Sequence determinants of a modelled nanobody interface with PncC

The target was the nicotinamide-nucleotide amidohydrolase PncC from Alphaproteobacteria.

Target sequence: MFPNKIKNKAKIVFKLCLKKKIKLAFAESCTGGLLSSLITSFPNSSKIFTCGYVTYSNLSKEKMLGISKKKLKKYGAVSEEIAKLMAYSAAIKGNANIGVGITGIAGPGGATKTKKVGEVYIALSVFKNKKFIQNYLSNLPPNKGTREGIRLSSVDCALDCLLNICKSKVI

Starting nanobody, numbered sequentially rather than by an antibody scheme: QVQLQESGGGLVQAGGSLRLSCAASGSIDTDANMGWYRQAPGKQREFVAISASRSNLRAGSVKGRFTISRDNAKNTVYLQMNSLEPEDTAVYYCNVVDTEDTYWGQGTQVTVSA

Backbone model:
């Protein structure tokens, strides 16, 4: 299902979250719940994972995450700004220390004039003592991978981000 | 054992640019994350950016002004800082993170005058 390298990285993130008592919540679009599925594959995952949202349409981002139609029109669903809002909303609604937002174009279709296949934005919203600290931002480097490859690379990128945040003193 | 040496700091006027470099000695996994933190006087050390094997991660507060890049052949990570503001004044620390360990440099001072 997942490459061993990705599974091993997820296990390290899981163990760090257990040790530091970090709660996670995810809002996923192009990854379709793959990150949530991976994190919940470990026994006792409920101790560190609160919820995942698969907000595949703009309407679902509005209804489930409270992201305004105005902002979706202004920035487009595949954007850094919307990834930040997805991450923030997931953390708030999931009462989590870290919310992760993932939105992008896994392909082979879905490109627009300004957004290419493989373009994926990832954001982490970090809370400490129920107070918002900061957003952290990432994106996939340009690539021409397959749909499955782009989705897996997005999960891998999100895990790298989580690893670095969980090892740092920001949380 | 990994040792990190930062360079490129200094005094610059607001609106100016600096490029920080961090060379790592010793054995570095190509999958290791290399990046930058900063600590302003009287504040906690904060995350700035990292270069991971497949992507970059950056703090929202520096969006668009700072760019991280990496030269794996030289085991060196760079932070290009443009449009500097007095609020960017801090000691900037190089950081390497792999699955087992975290390494820190000694830091380089960046001072942005009004």
């Amino acid at each position: 299902m997942f490459p061993n390298k990705i599974k091993n990285k997820a296990k390290i993130v899981f163990k760090l979250c257990l040790k530091k008592k970090i709660k996670l919540a995810f809002a996923e679009s192009c990854t379709g719940g793959l990150l949530s599925s991976l994190i919940t594959s470990f026994p006792n995952s409920s101790k560190i994972f609160t919820c995942g949202y698969v907000t595949y349409s703009n309407l679902s981002k509005e209804k489930m995450l409270g992201i305004s139609k105005k902002k979706l029109k202004k920035y487009g669903a595949v954007s850094e700004e919307i990834a930040k809002l997805m991450a923030y909303s997931a953390a708030i609604k999931g009462n989590a220390n870290i919310g992760v937002g993932i939105t992008g174009i896994a392909g082979p279709g879905g490109a627009t004039k300004t957004k290419k296949v493989g373009e994926v934005y990832i954001a982490l919203s970090v809370f400490k003592n129920k107070k918002f600290i900061q957003n952290y931002l990432s994106n996939l480097p340009p690539n021409k991978g397959t749909r499955e490859g782009i989705r897996l690379s997005s999960v891998d990128c999100a895990l790298d981000c989580l690893l670095n945040i969980c090892k740092s003193k920001v949380i | 054992q990994v040792q990190l040496q930062e360079s490129g700091g200094g005094l610059v006027q607001a609106g100016g640019s600096l490029r920080l470099s961090c060379a790592a000695s010793g054995s570095i996994d190509t999958d290791a994350n290399m990046g930058w933190y900063r600590q302003a006087p009287g504040k906690q050390r904060e995350f700035v950016a990292i270069s991971a094997s497949r992507s970059n991660l950056r703090a929202g507060s520096v969006k668009g002004r700072f760019t991280i890049s990496r030269d794996n052949a030289k085991n060196t990570v760079y932070l290009q800082m443009n449009s500097l503001e007095p609020e960017d004044t801090a000691v900037y620390y190089c950081n390497v993170v792999d699955t087992e360990d975290t390494y820190w440099g000694q830091g380089t001072q960046v001072t942005v005058s009004a």

All structures and binding outcomes described here are computational predictions, and none was measured.

1. The mutation R58Y, in CDR2 of the starting nanobody, was predicted to improve binding greatly. Arg58 had formed a salt bridge with target Glu80 and packed against target Leu137, whereas Tyr58 retained only the hydrogen bond between its backbone and that of Leu137. Elsewhere, binder Arg54 gained a hydrogen bond to target Ser153, and binder Lys63 came to rest against Leu137. These neighbouring adjustments may have contributed, but the contacts do not readily explain so large a gain. This variant became the running best.

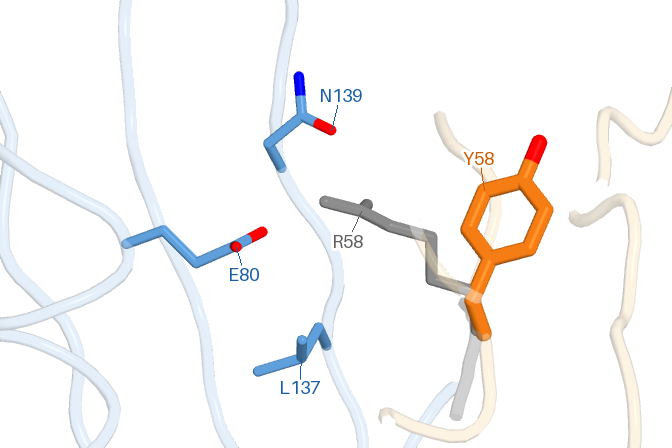
R58Y beside target Glu80, Leu137 and Asn139, with the old side chain in gray, the new one in orange and target residues in blue. Only one of the repeated predictions is pictured each time, with dashes for its possible hydrogen bonds; the text counts only contacts that most of the models share.

2. With R54F, also in CDR2, the modelled interaction got weaker. Arg54 had lain against a target helix, hydrogen-bonding to Ser153 and forming a salt bridge with Asp156. Phenylalanine only grazed these residues and Asp160, and the salt bridge between binder Asp31 and target Lys5 also disappeared. An uncharged aromatic ring was probably a poor match for this polar, acidic surface, and Arg54 was kept.

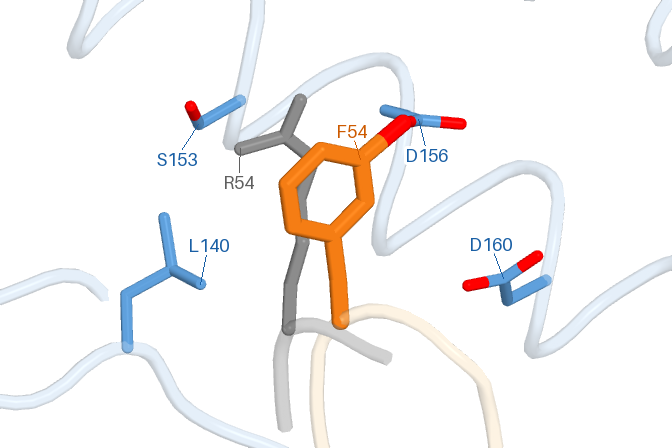
R54F with target Leu140, Ser153, Asp156 and Asp160.

3. The CDR3 mutation D98T left predicted binding about the same. Aspartate and threonine each made only marginal contact with target Lys167. The negative charge had not been engaged in a salt bridge, which may explain why it could be removed without cost. The running best did not change.

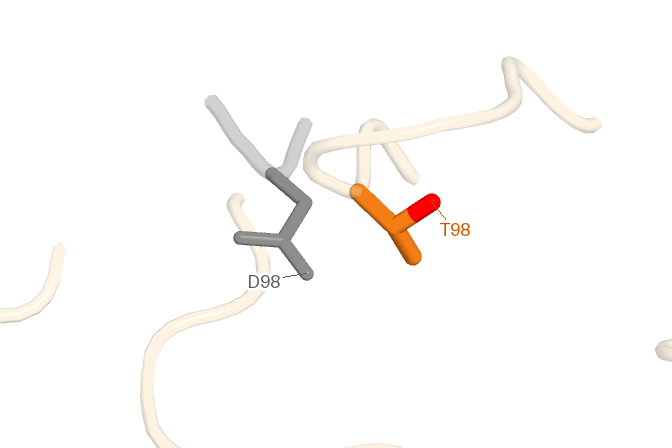
D98T, with no target residue close enough to be drawn.

4. R54K was computed to be neutral. Lysine reproduced neither the hydrogen bond to target Ser153 nor the salt bridge with Asp156, and merely brushed Asp160; binder Ser61 also lost a hydrogen bond to target Gln134. Since lysine was tolerated where phenylalanine was not, a flexible, positively charged side chain near the two aspartates appeared to matter more than the exact contacts of arginine. The mutation was not carried forward.

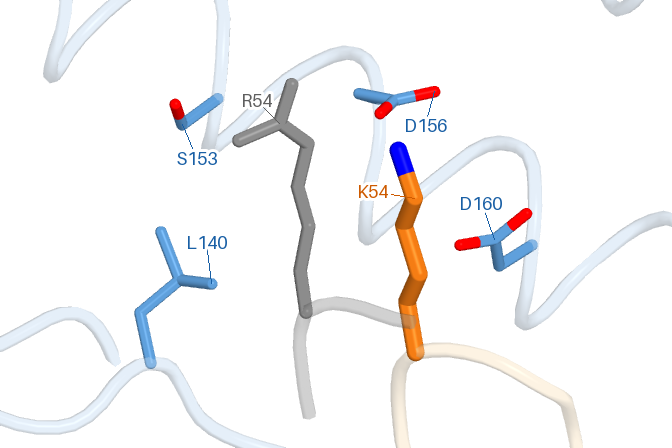
R54K with target Leu140, Ser153, Asp156 and Asp160.

5. After D31G, in CDR1, the modelled interface was essentially as good as before. Asp31 had formed a salt bridge with target Lys5, while glycine made no persistent contact with the target. The ion pair therefore seemed dispensable, as is common for salt bridges that compete with water, and its loss was unlikely to account for the result with R54F. The running best kept Asp31.

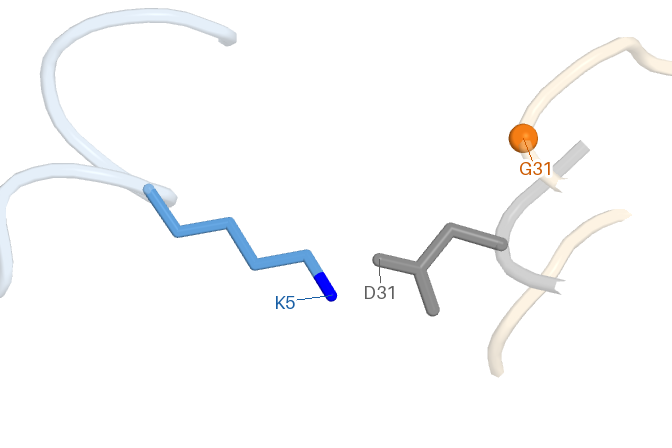
D31G with target Lys5.

6. Y58I made no appreciable difference to predicted binding. Isoleucine preserved the backbone hydrogen bond with target Leu137, although binder Arg54 no longer packed against target Asp156 and binder Gly60 lost a backbone hydrogen bond to target Gln134. Because an aliphatic side chain served as well as an aromatic one, the earlier gain at this position probably came from replacing arginine with an uncharged, largely hydrophobic residue and did not depend on the ring. Tyr58 was retained.

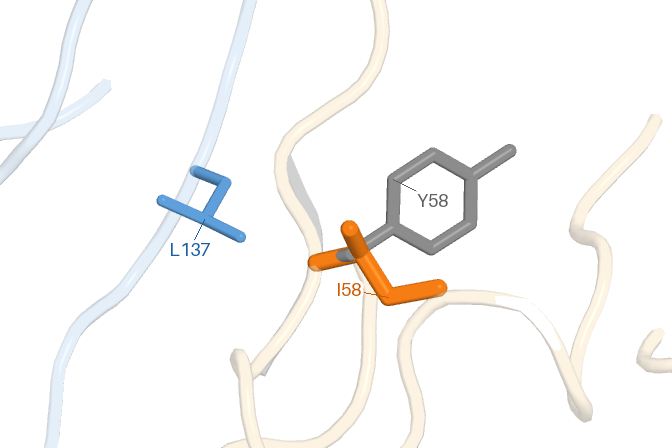
Y58I with target Leu137.

7. The CDR1 mutation N33H was computed to be favorable. In the running best, Asn33 had only skimmed Asp160 and Asn164, which lie a turn apart on the target helix. Histidine packed against both and hydrogen-bonded to Asn164, and binder Ser53 gained a hydrogen bond to Asp160. The imidazole ring offers a flat packing surface together with polar nitrogens, a combination that plausibly suited this hydrophilic patch. The variant, carrying N33H/R58Y, became the running best.

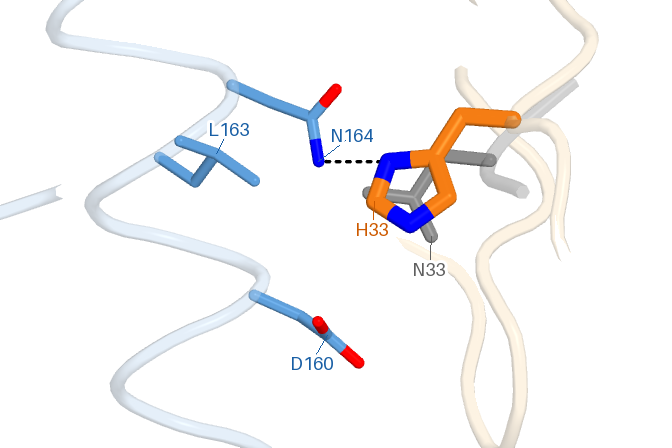
N33H with target Asp160, Leu163 and Asn164.

8. When A52M was introduced into CDR2, the modelled interaction got much stronger. Ala52 had packed only against target Asp160; methionine kept that contact and extended to Cys161. Binder Ser55 also gained a hydrogen bond to the backbone of target Asn139. The long, flexible, nonpolar side chain probably filled space along the helix that a methyl group had left empty. A52M joined the two earlier mutations in the running best.

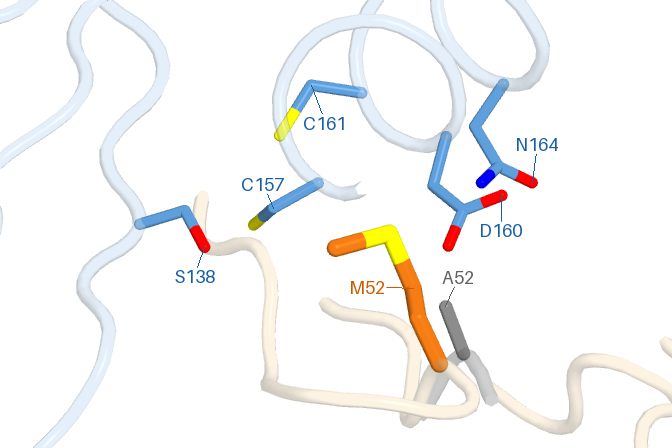
A52M with target Ser138, Cys157, Asp160, Cys161 and Asn164.

9. D98T, examined again in this new background, had no clear effect on predicted binding. Thr98 now formed a backbone hydrogen bond to target Lys167, which Asp98 had only lightly touched. Such a bond requires no particular side chain, and here it brought no evident benefit, so aspartate remained.

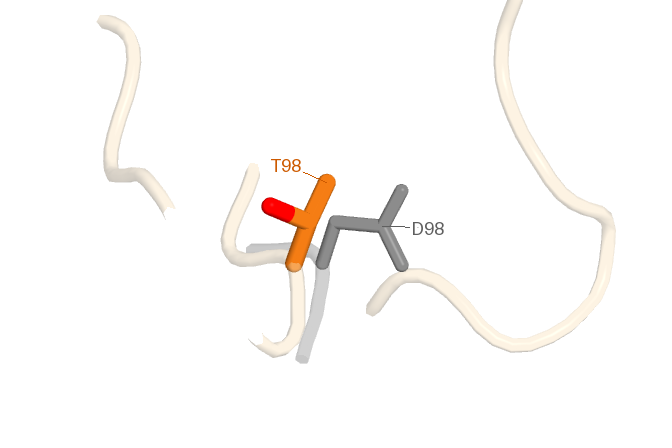
D98T, without any target residue near enough to be shown.

10. At the adjacent CDR3 position, T99L was computed to be neither favorable nor unfavorable. Threonine had made glancing contact with target Ile12 and Lys167, whereas leucine packed against Ile12 and formed a backbone hydrogen bond to Lys167. Hydrogen bonds also appeared from binder His33 to target Asp160 and from binder Thr102 to Lys167. Leucine is a natural partner for isoleucine, and the contacts do not explain why these additions brought no gain. The mutation was not adopted.

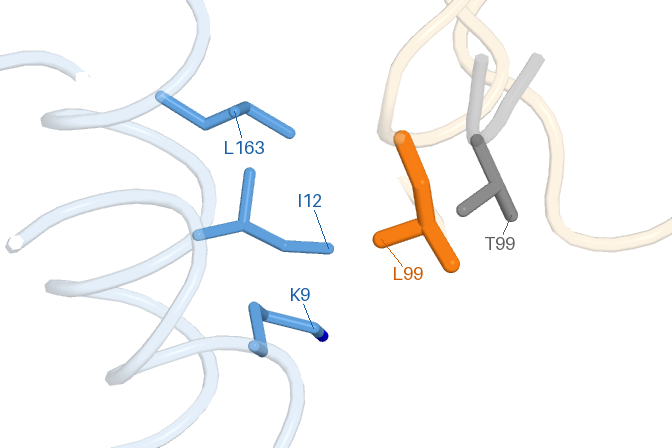
T99L with target Lys9, Ile12 and Leu163.

11. The modelled interaction held steady with S53T in CDR2. Ser53 had hydrogen-bonded to target Asp160, while threonine, despite having a hydroxyl group of its own, made only slight contact. This hydrogen bond thus seemed to add little, perhaps because binder His33 and Met52 already engaged the same aspartate. Serine stayed in the running best.

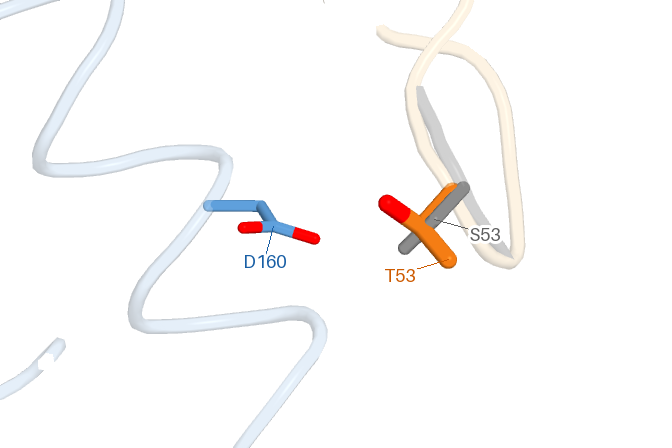
S53T with target Asp160.

12. S55A, further along CDR2, neither improved nor impaired predicted binding. Ser55 had hydrogen-bonded to Ser138 and to the backbone of Asn139 on the target strand. Alanine lost both bonds and sat loosely against Ser138, Asn139, Leu140 and Cys157. The hydroxyl group was apparently not essential, which also suggested that the gain from A52M had not rested on the accompanying bond to Asn139. Ser55 was kept.

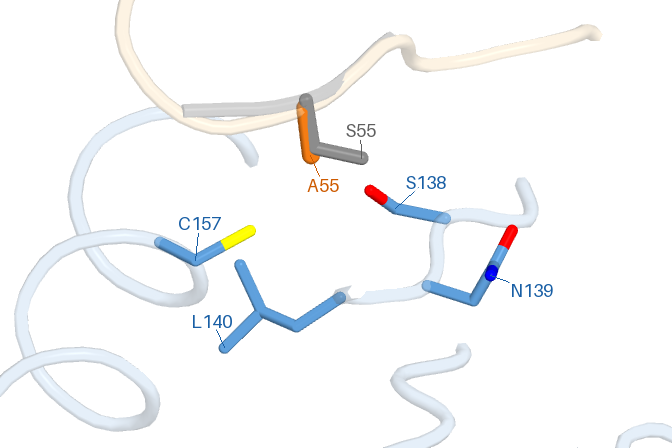
S55A with target Ser138, Asn139, Leu140 and Cys157.

13. For T102Q, in CDR3, the computed outcome matched that of the running best. Threonine lay at the fringe of the interface, scarcely touching target Lys167, and the longer glutamine did no more. Its additional reach and amide group found no steady partner, and the variant was set aside.

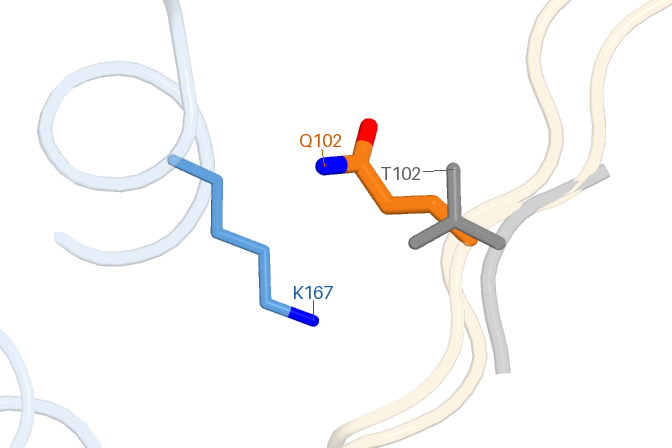
T102Q with target Lys167.

14. With L57V in CDR2, the modelled interface was rearranged locally but scarcely changed in quality. Leu57 had spanned the target strand and helix, packing against Tyr136 and Leu137 on one side and Cys161 and Ile165 on the other. The shorter valine lost Ile165 but kept the others and added Ser138. Binder His33, Tyr37 and Phe47 gained contacts with target Asn164, Val170 and Gln134, respectively, while binder Ser53, Ser55 and Ala59 lost contacts with target Asp160, Asn139 and Tyr136. The site seemed able to adjust to a smaller aliphatic residue, but Leu57 was retained.

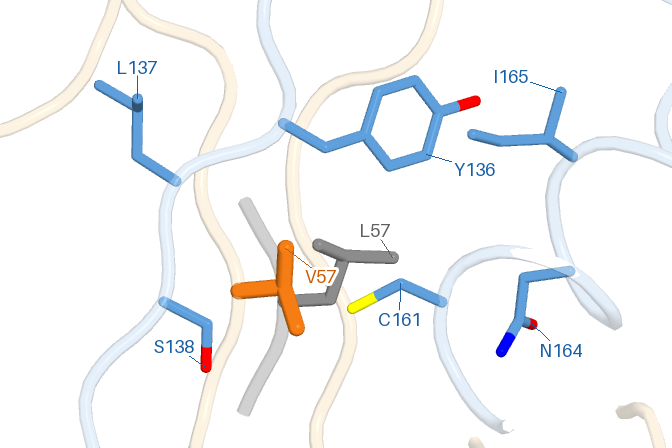
L57V with target Tyr136, Leu137, Ser138, Cys161, Asn164 and Ile165.

15. The CDR1 mutation I28L did not noticeably alter predicted binding. Neither isoleucine nor its isomer leucine made lasting contact with the target, so little change would be expected from this conservative exchange. The running best stayed as it was.

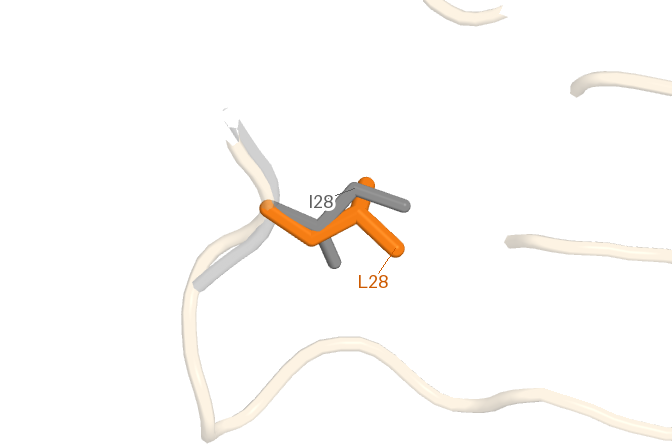
I28L, with no target residue within drawing distance.

16. L57H was predicted to impair binding severely. Leucine had nestled among target Tyr136, Leu137, Cys161 and Ile165, but the histidine variant could not be placed reliably on the target, so its contacts are unknown. Given that valine was tolerated, the likeliest interpretation was that this largely nonpolar site could not accommodate a rigid, polar ring, whose nitrogens would need hydrogen-bonding partners once buried. The variant was discarded.

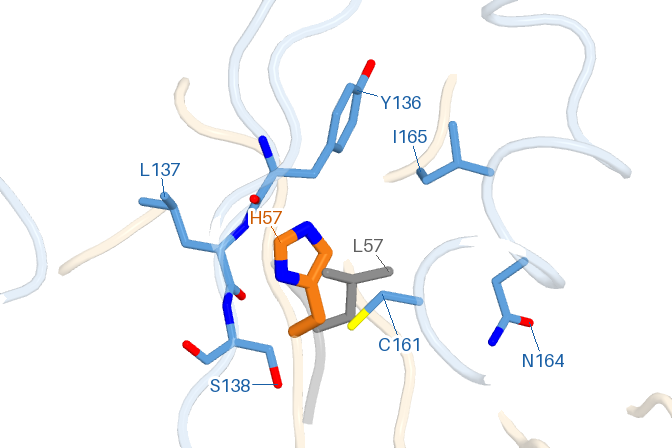
L57H laid onto the pose of the earlier design, with target Tyr136, Leu137, Ser138, Cys161, Asn164 and Ile165.

17. The modelled interface deteriorated with H33Y. Histidine had packed against target Asp160 and hydrogen-bonded to Asn164. Tyrosine hydrogen-bonded to Asp160 instead and packed against Asp160, Leu163 and Asn164, but contacts were lost elsewhere: binder Tyr37 with target Ser168, binder Ser53 with Asp160, and binder Leu57 with target Ile165. The larger ring may have won its local packing at the expense of the overall fit, and His33 was kept.

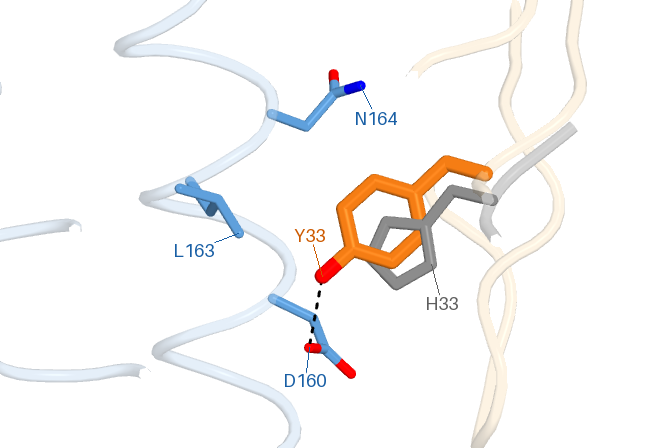
H33Y with target Asp160, Leu163 and Asn164.

18. H33R was computed to be unfavorable. Arginine preserved the hydrogen bond to target Asn164, but gave up the packing against Asp160 and brought its positive charge close to target Lys167. Binder Val97 no longer packed against Lys167, and binder Asp31 lost its salt bridge with target Lys5. Charge repulsion and excess length were both plausible causes. Together with the asparagine and tyrosine results, this suggested that position 33 needed a polar side chain of intermediate size. The running best was unchanged.

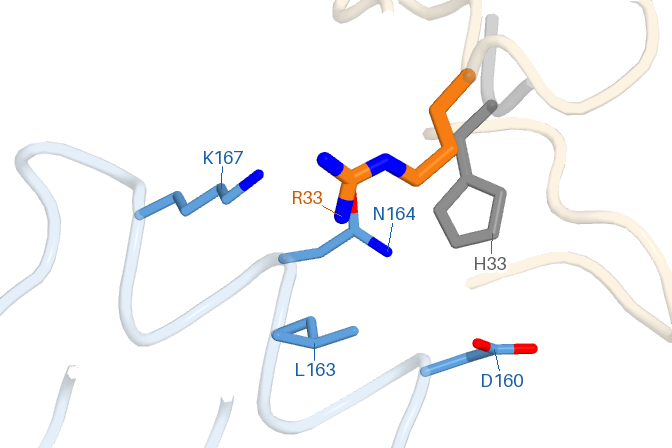
H33R with target Asp160, Leu163, Asn164 and Lys167.

The best design overall was N33H/A52M/R58Y. It had a confidently modelled interface and was predicted to bind far better than the starting nanobody.

Final sequence: QVQLQESGGGLVQAGGSLRLSCAASGSIDTDAHMGWYRQAPGKQREFVAISMSRSNLYAGSVKGRFTISRDNAKNTVYLQMNSLEPEDTAVYYCNVVDTEDTYWGQGTQVTVSA

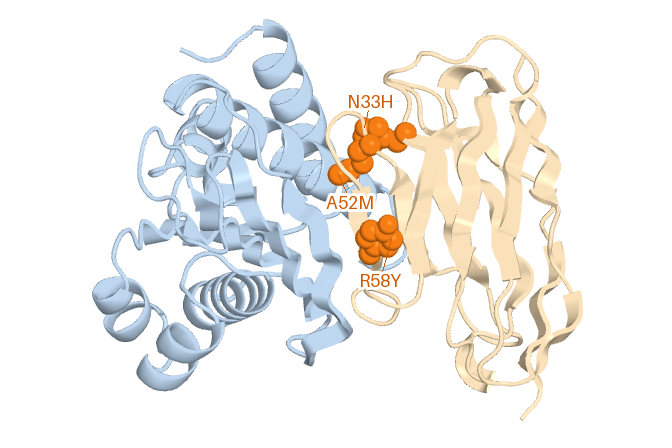
The whole final complex, with the target in pale blue, the binder in pale orange and the side chains that differ from the start as orange spheres.

Taken together, the predictions favored a binder whose CDR2 and adjoining framework lay along the target strand from Gln134 to Asn139 while also covering the helix from Ser153 to Lys167. Backbone hydrogen bonds from binder positions 56, 58 and 60 followed the strand, and framework Phe47 and Ile50, which were never varied, added packing. At position 57, the predictions favored an aliphatic residue, leucine or valine, between target Tyr136 and Cys161. At position 52 they favored methionine, which was long enough to reach Cys161, and at position 58 tyrosine or isoleucine over arginine. The polar face of the helix was best matched by histidine at position 33, against Asp160 and Asn164, and by arginine or lysine at position 54, near its aspartates.

The predictions argued against histidine in the nonpolar site at position 57, phenylalanine at position 54, and the larger tyrosine or arginine at position 33, where a long cationic side chain approached target Lys167. The mutations tried at binder positions 28, 31, 53, 55, 98, 99 and 102 made little computed difference, even when they added or removed polar bonds. For this target, the predictions rewarded side chains of suitable size and polarity at the centre of the interface more than additional hydrogen bonds or salt bridges.